Designing a small binder for a head decoration protein

The chosen site on this head decoration protein from Oxalobacteraceae posed a mixed chemical problem. A helix rich in lysine and arginine lay beside strands bearing exposed leucines, so the 83-residue binder faced both charged and oily surface. All structures and changes in binding described here came from computation, not experiment.

Target sequence: MTDYTKAAARADASLRRKGGLVTLRRETQPDYDPGTGGPVPGTGGQADYIGTGVKLNYNQDDIDGTLIKQGDQQLLLSPLQRDGTKMPTPSTSDTVLIGAKAYTIADVINLEPTDVALLYTLQLRGV

Starting binder: GRRYRVDIRRSVEGGRIHVRVTIRDEEEGVPETAEFRVSDPQRADILEDMVLTQGLEDDAEAPEDPNNIINLLRILFQQLVNQ

Here is the predicted structure of the unmutated complex.
Amino acid sequence: MTDYTKAAARADASLRRKGGLVTLRRETQPDYDPGTGGPVPGTGGQADYIGTGVKLNYNQDDIDGTLIKQGDQQLLLSPLQRDGTKMPTPSTSDTVLIGAKAYTIADVINLEPTDVALLYTLQLRGV
Amino acid sequence: GRRYRVDIRRSVEGGRIHVRVTIRDEEEGVPETAEFRVSDPQRADILEDMVLTQGLEDDAEAPEDPNNIINLLRILFQQLVNQ
Repeated sequence: MTDYTKAAARADASLRRKGGLVTLRRETQPDYDPGTGGPVPGTGGQADYIGTGVKLNYNQDDIDGTLIKQGDQQLLLSPLQRDGTKMPTPSTSDTVLIGAKAYTIADVINLEPTDVALLYTLQLRGV
Repeated sequence: GRRYRVDIRRSVEGGRIHVRVTIRDEEEGVPETAEFRVSDPQRADILEDMVLTQGLEDDAEAPEDPNNIINLLRILFQQLVNQ
């Protein structure tokens, strides 16, 4: 089995040279406490994961109005956070923040041929 | 130096950018080649940077053959390229 840890670090290095800061924001619902019938205090909340990415335009020939809509943008997101730890695999429930703008995630492609993510490709849509 | 030679050539055909990557083990002399088509120069710049970073080994854990490098590049770039 090929170890892709170095390939992931090299992909991160390229994105650091070509891109900029990207924040992945995740909301987690609180755990349920059956004893009280409500949320467990101190569970849930908002987490920010600071990474690196490059935002690209879709080719106009690929914009079909259904799957890829006008104004959608592609994000190449590093598999590593800026501190070198793993960027959690994004989901369509997460929010992407780039500069002062927020984006929803319409689709996620995880390039993980073994157990190491090499690159995340996200379809971003403006809020 | 380095046991592998990486050659990258960019050309424009029919309004698209073609990036041809050749990786050769200088001792064996049999190159592995891949061509990638991209829609714009920014994508080409990213692709070429990744080729140089992935294809130039600077530690003792170099890949066993150039085909493994080419296969990695195809995986990395599958969402960057056009058909």

The binder met the site with two helices and nearby loops. Each mutant was compared with the parent sequence, the best design up to that point. All mutations were in the binder.

The first mutant had glycine in place of Asp45, tyrosine in place of Gln54 and phenylalanine in place of Leu72. Asp45 had grazed target Lys18, Gln54 had hydrogen-bonded to the backbone of target Ala7, and Leu72 had rested on target Tyr4 and Ala7. Predicted affinity fell sharply. Both rings made contact, but the backbone bond vanished, and glycine may have loosened the first helix.

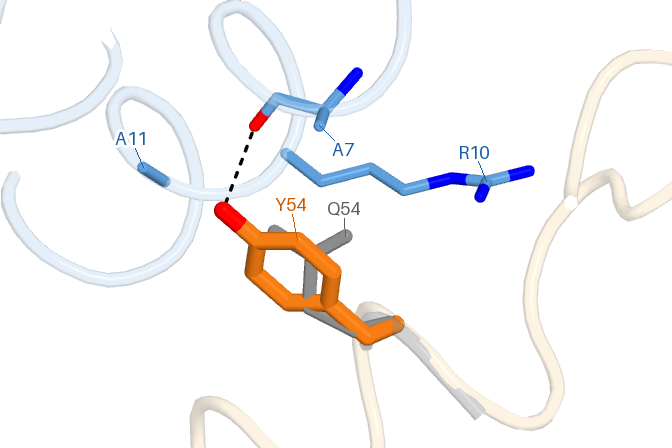
Tyrosine in place of Gln54 near target Ala7, Arg10 and Ala11, with the old side chain gray, the new one orange and target residues blue. Dashes in these pictures mark polar contacts in a single prediction; the text goes by what most predictions agree on, which may be fewer bonds.

Next came leucine in place of Ile46, glutamate in place of Thr53 and lysine in place of Leu56. Ile46 had lain against target Lys18, Val54, Leu56 and Leu76, Thr53 had hydrogen-bonded to target Ser14 and Arg17, and binder Leu56 had no steady partner. This mutant was predicted to bind better and became the parent sequence. Leu46 reached target Leu15, Glu53 formed a salt bridge with target Arg17, and the backbone of Lys56 bonded to target Arg10. Acid against the basic helix plausibly helped, despite Lys56 bringing positive charge near that same Arg17.

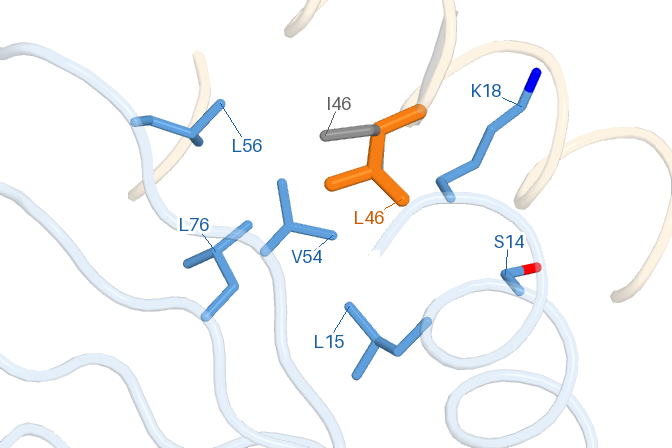
Leucine in place of Ile46 among target Leu15, Lys18, Val54, Leu56 and Leu76.

The third mutant carried valine in place of Pro31, valine in place of Glu64 and isoleucine in place of Leu80. Pro31 had no lasting contact, Glu64 had brushed target Thr2, and Leu80 had touched target Leu76. The combination was computed to be unfavorable. Ile80 kept its contact, but the backbone of binder Gln79 lost its bond to target Gln74, perhaps because branching disturbed the helix end.

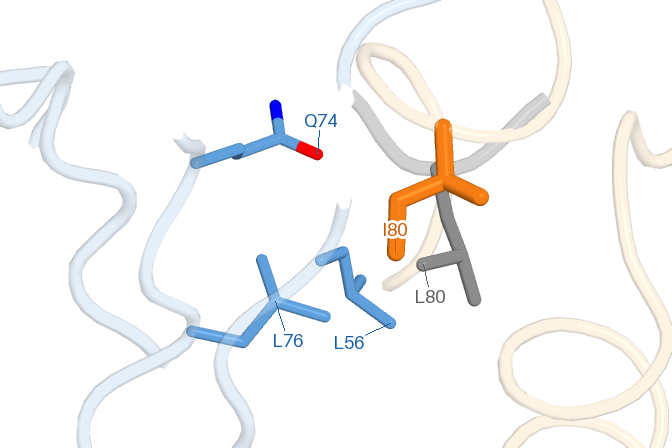
Isoleucine in place of Leu80 beside target Leu56, Gln74 and Leu76.

Histidine in place of Ser39 came with threonine in place of Met50 and glutamate in place of Gln54. The old residues had touched, respectively, target Asn59, the helix around Leu15, and Ala7 and Arg10. Predicted affinity fell steeply. No reliable arrangement of the complex emerged, so contacts could not explain why.

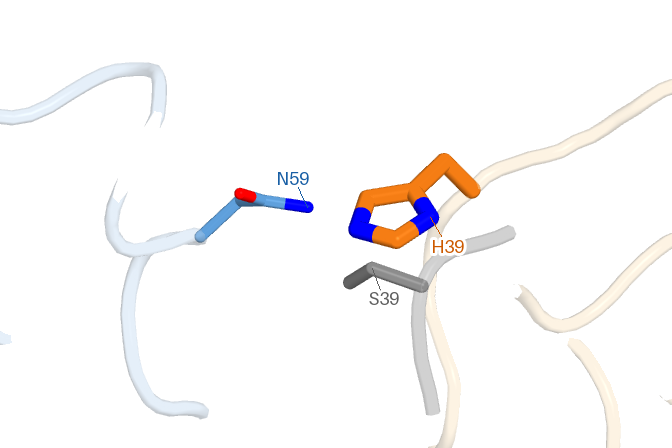
Histidine in place of Ser39 near target Asn59, overlaid on the parent's pose.

The fifth mutant had glycine in place of Asp49, phenylalanine in place of Asp58 and aspartate in place of Leu80. Asp49 had bonded to target Ser14 and Arg17, Asp58 had paired with target Lys6 and Arg10, and Leu80 had covered target Leu76. It was predicted to bind worse. Gly49 offered only a backbone bond to target Arg17 and the others lost touch, probably sacrificing both charge pairing and oily contact.

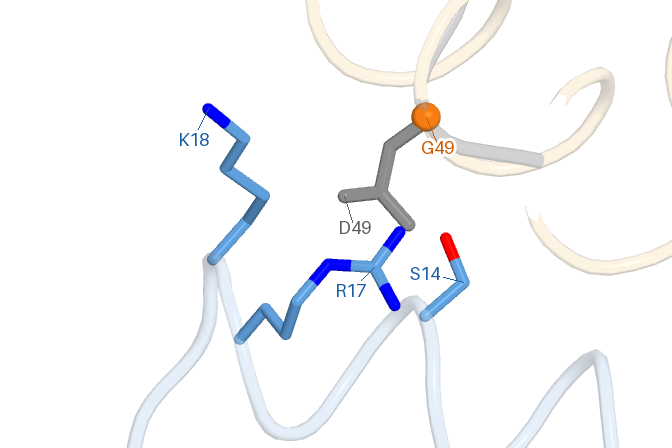
Glycine in place of Asp49 opposite target Ser14, Arg17 and Lys18.

Phenylalanine in place of binder Tyr4, glutamine in place of Glu57 and leucine in place of Phe77 changed positions without steady target contacts. Predicted affinity rose, and this became the parent sequence. Gln57 only grazed target Arg10, while binder Glu61 gained a salt bridge to that arginine and binder Leu76 moved from target Leu118 to Leu119. Any benefit seemed indirect.

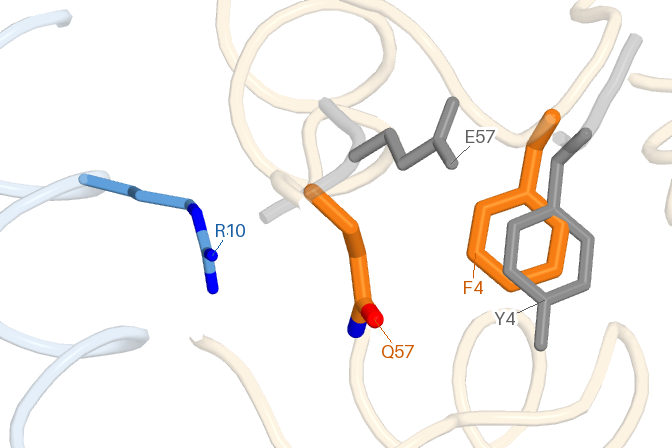
Glutamine in place of Glu57 and phenylalanine in place of binder Tyr4, with target Arg10.

The seventh mutant introduced glycine in place of Pro63, methionine in place of Ile70 and methionine in place of Ile75. Pro63 had brushed target Met1, Ile70 had no stable partner, and Ile75 had touched target Leu111. Predicted affinity was essentially unchanged, and the parent stayed. Met75 also reached target Tyr4 and Pro113, but binder Lys56 lost its backbone bond, possibly offsetting any gain.

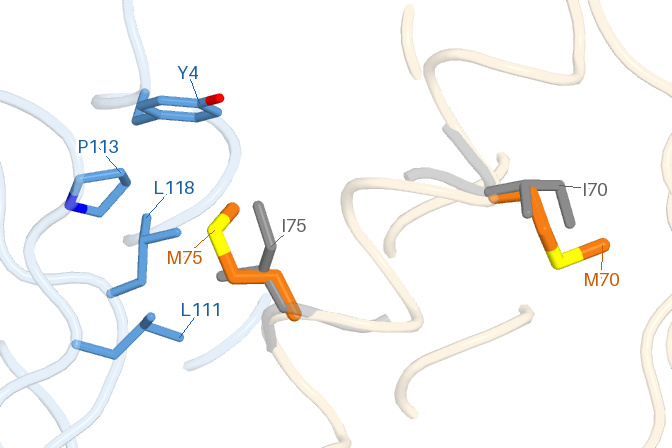
Methionine in place of Ile75 and Ile70, with target Tyr4, Leu111, Pro113 and Leu118.

Methionine in place of Ile75, the neighbor of target Leu111, returned with threonine in place of Val38 and alanine in place of Glu61. Val38 had no steady contact, whereas Glu61 had paired with target Lys6 and Arg10. This set was computed to be unfavorable. Met75 made the same contacts as in the neutral mutant, so the salt bridges lost with Ala61 were the likelier cause.

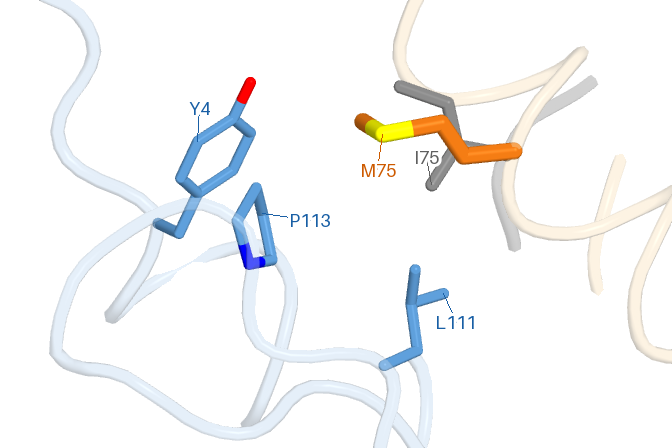
Methionine in place of Ile75 near target Tyr4, Leu111 and Pro113.

Then came glutamate in place of Asp45, glutamate in place of Asp49 and leucine in place of Gln79. Asp45 had skimmed target Lys18, Asp49 had held target Ser14 and Arg17, and Gln79 had lain on target Ile109 and Thr121. Predicted affinity fell. Glu45 gained a salt bridge to target Lys18, Glu49 kept the old bonds, and Leu79 added target Leu111. However, binder Leu46 and Met50 lost packing on the target helix, suggesting that longer acids held the helices apart.

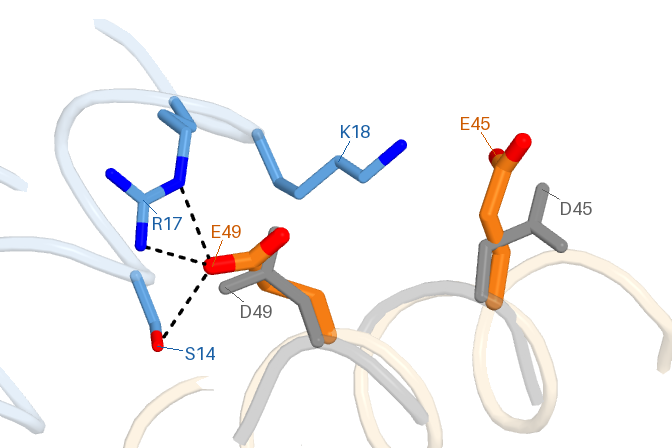
Glutamate in place of Asp49 and Asp45, facing target Ser14, Arg17 and Lys18.

The tenth mutant combined glutamate in place of Asp49, lysine in place of Glu53 and tyrosine in place of Ile75. Both old acids had paired with target Arg17, and Ile75 had met target Leu111. It was predicted to bind much worse. Although Tyr75 added target Leu119, Glu49 missed the bond to target Ser14 and Lys53 lost the salt bridge. Positive charge there probably clashed with the target's arginines.

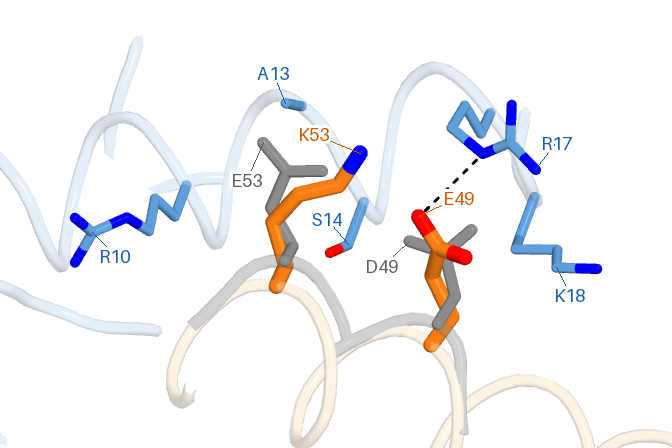
Glutamate in place of Asp49 and lysine in place of Glu53, along target Arg10, Ser14 and Arg17.

Lysine in place of Arg43 accompanied glutamate in place of Asp49 and isoleucine in place of Gln54. Arg43 had hydrogen-bonded to target Gln74 and the Asn57 backbone, Asp49 to target Ser14, and Gln54 to the target Ala7 backbone. The result was computed to be strongly unfavorable. All those hydrogen bonds disappeared. Lysine kept the charge but presumably could not span partners as arginine's forked tip had.

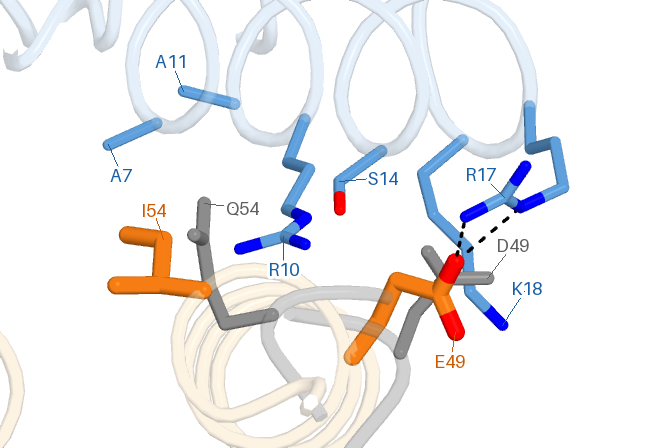
Glutamate in place of Asp49 and isoleucine in place of Gln54, with target Ala7, Arg10, Ser14 and Arg17.

The twelfth mutant had asparagine in place of Gln42, valine in place of Glu61 and threonine in place of binder Leu76. The originals had engaged, respectively, target Leu56, the Lys6 and Arg10 pair, and Leu119. Predicted affinity fell a long way. Asn42 and Thr76 scarcely reached the target and Val61 had no steady contact, so lost reach and charge probably both mattered.

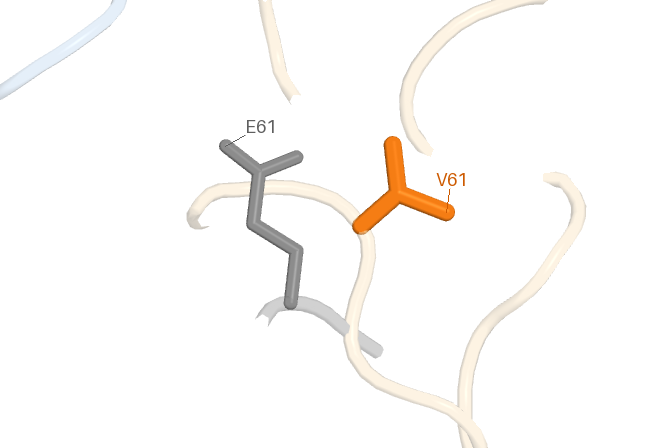
Valine in place of Glu61, with the parent overlaid on the new pose and no target residue close enough to draw.

Phenylalanine in place of Arg43, tyrosine in place of Glu61 and phenylalanine in place of Gln78 followed. Arg43 had bonded to target Asn57 and Gln74, Glu61 to target Lys6 and Arg10, and Gln78 had brushed target Leu111. The mutant was predicted to bind far worse. The binder shifted, and only Phe43 among the rings found partners, target Leu56 and Leu76. That packing apparently could not replace the polar bonds.

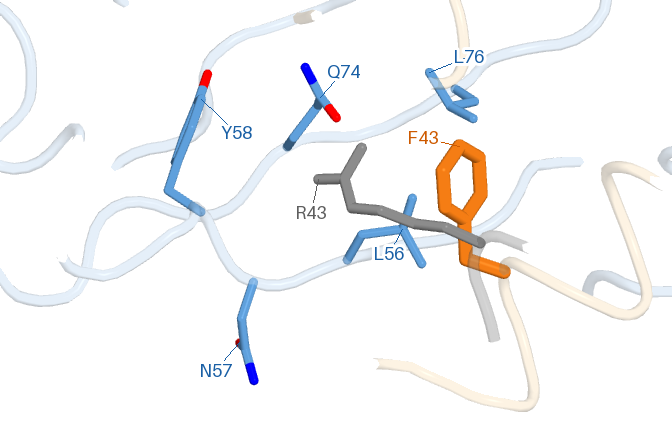
Phenylalanine in place of Arg43 near target Leu56, Asn57, Gln74 and Leu76.

Another mutant carried methionine in place of Arg43, tyrosine in place of Asp49 and glutamate in place of Gln57. Arg43 had held target Asn57 and Gln74, Asp49 target Ser14 and Arg17, and Gln57 had grazed target Arg10. This was computed to be highly unfavorable. The complex could not be modelled with confidence, leaving the loss of polar anchors as only a guess.

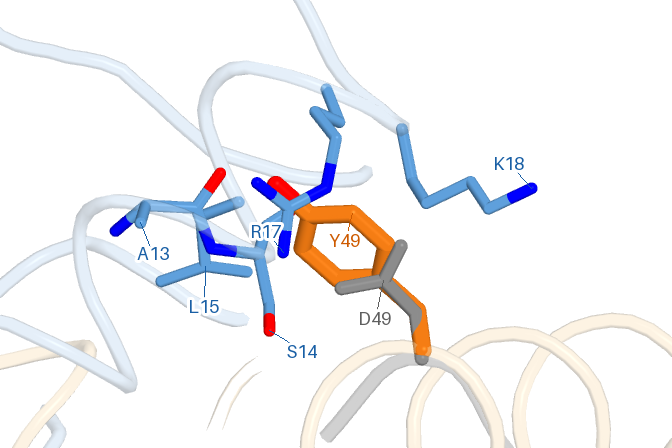
Tyrosine in place of Asp49 near target Ser14, Arg17 and Lys18, overlaid on the parent's pose.

Valine in place of Gln54 came with tryptophan in place of Glu61 and arginine in place of Leu72. Gln54 had bonded to target Ala7, Glu61 had paired with target Lys6 and Arg10, and Leu72 had lain on target Tyr4 and Ala7. Predicted affinity fell heavily. The binder moved, Val54 and Trp61 made little or no contact, and Arg72 lay among target Tyr4, Pro113 and Leu118, probably a poor setting for a charge.

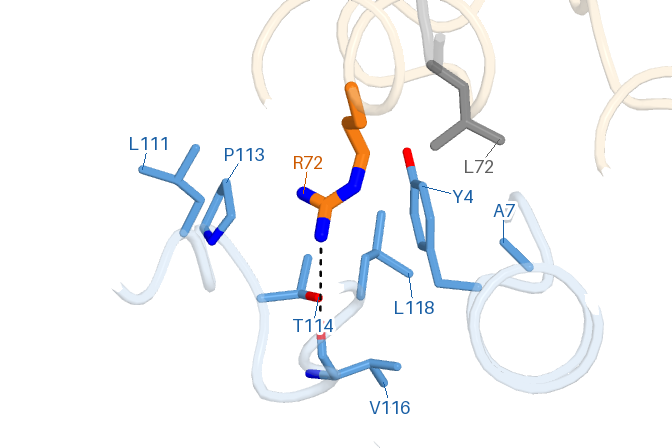
Arginine in place of Leu72 among target Tyr4, Ala7, Pro113 and Leu118.

Glycine in place of Glu53, proline in place of Lys56 and valine in place of binder Leu76 altered residues that had engaged target Arg17, Arg10 and Leu119, respectively. The mutant was predicted to bind much worse. In a shifted pose, Val76 touched target Leu111, Leu118 and Leu119, but the salt bridge at position 53 and binder Gln54's bond to target Ala7 were gone. Glycine and proline may have distorted the end of the first helix.

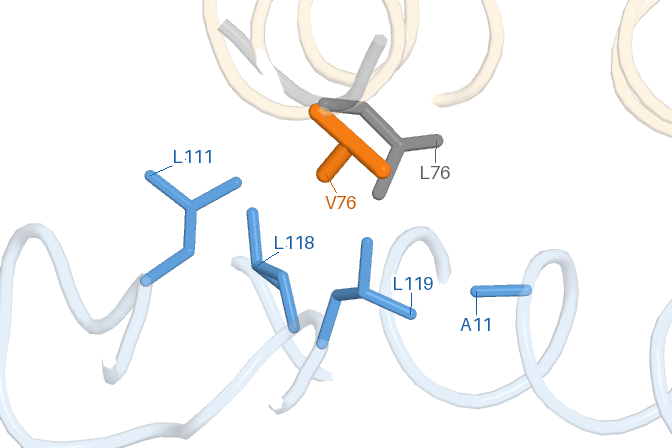
Valine in place of binder Leu76 near target Ala11, Leu111, Leu118 and Leu119.

The best design was the sixth mutant, carrying Phe4, Leu46, Glu53, Lys56, Gln57 and Leu77. It was predicted to bind far better than the start, with a confidently modelled interface.

Final binder: GRRFRVDIRRSVEGGRIHVRVTIRDEEEGVPETAEFRVSDPQRADLLEDMVLEQGKQDDAEAPEDPNNIINLLRILLQQLVNQ

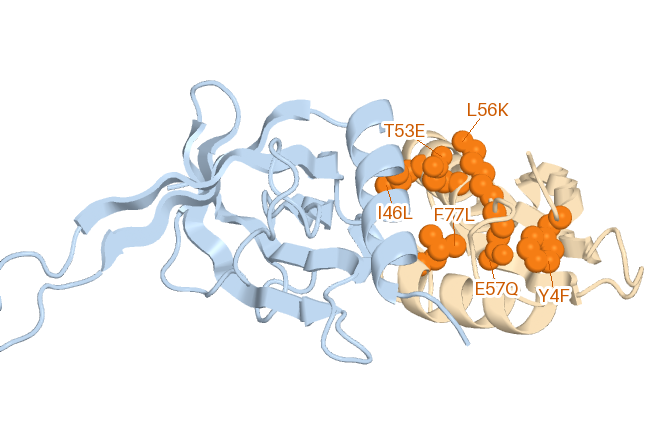
The final complex, with the target pale blue, the binder pale orange and side chains that differ from the start as orange spheres.

No mutation was tested alone, so single positions remained matters of inference. The predictions favored acids facing the target's basic helix: a short aspartate at binder position 49 for target Ser14 and Arg17, glutamate at 53 for Arg17, and glutamate at 61 for Lys6 and Arg10. They favored binder Arg43 and Gln54 as hydrogen-bond donors to the target backbone, with nonpolar, nonaromatic side chains at binder positions 46, 50, 72, 75, 76 and 80 covering the oily surface. They argued against removing or reversing those charges, lengthening Asp49, shrinking binder Leu76, trading polar anchors for hydrophobic bulk, and placing glycine in the first helix.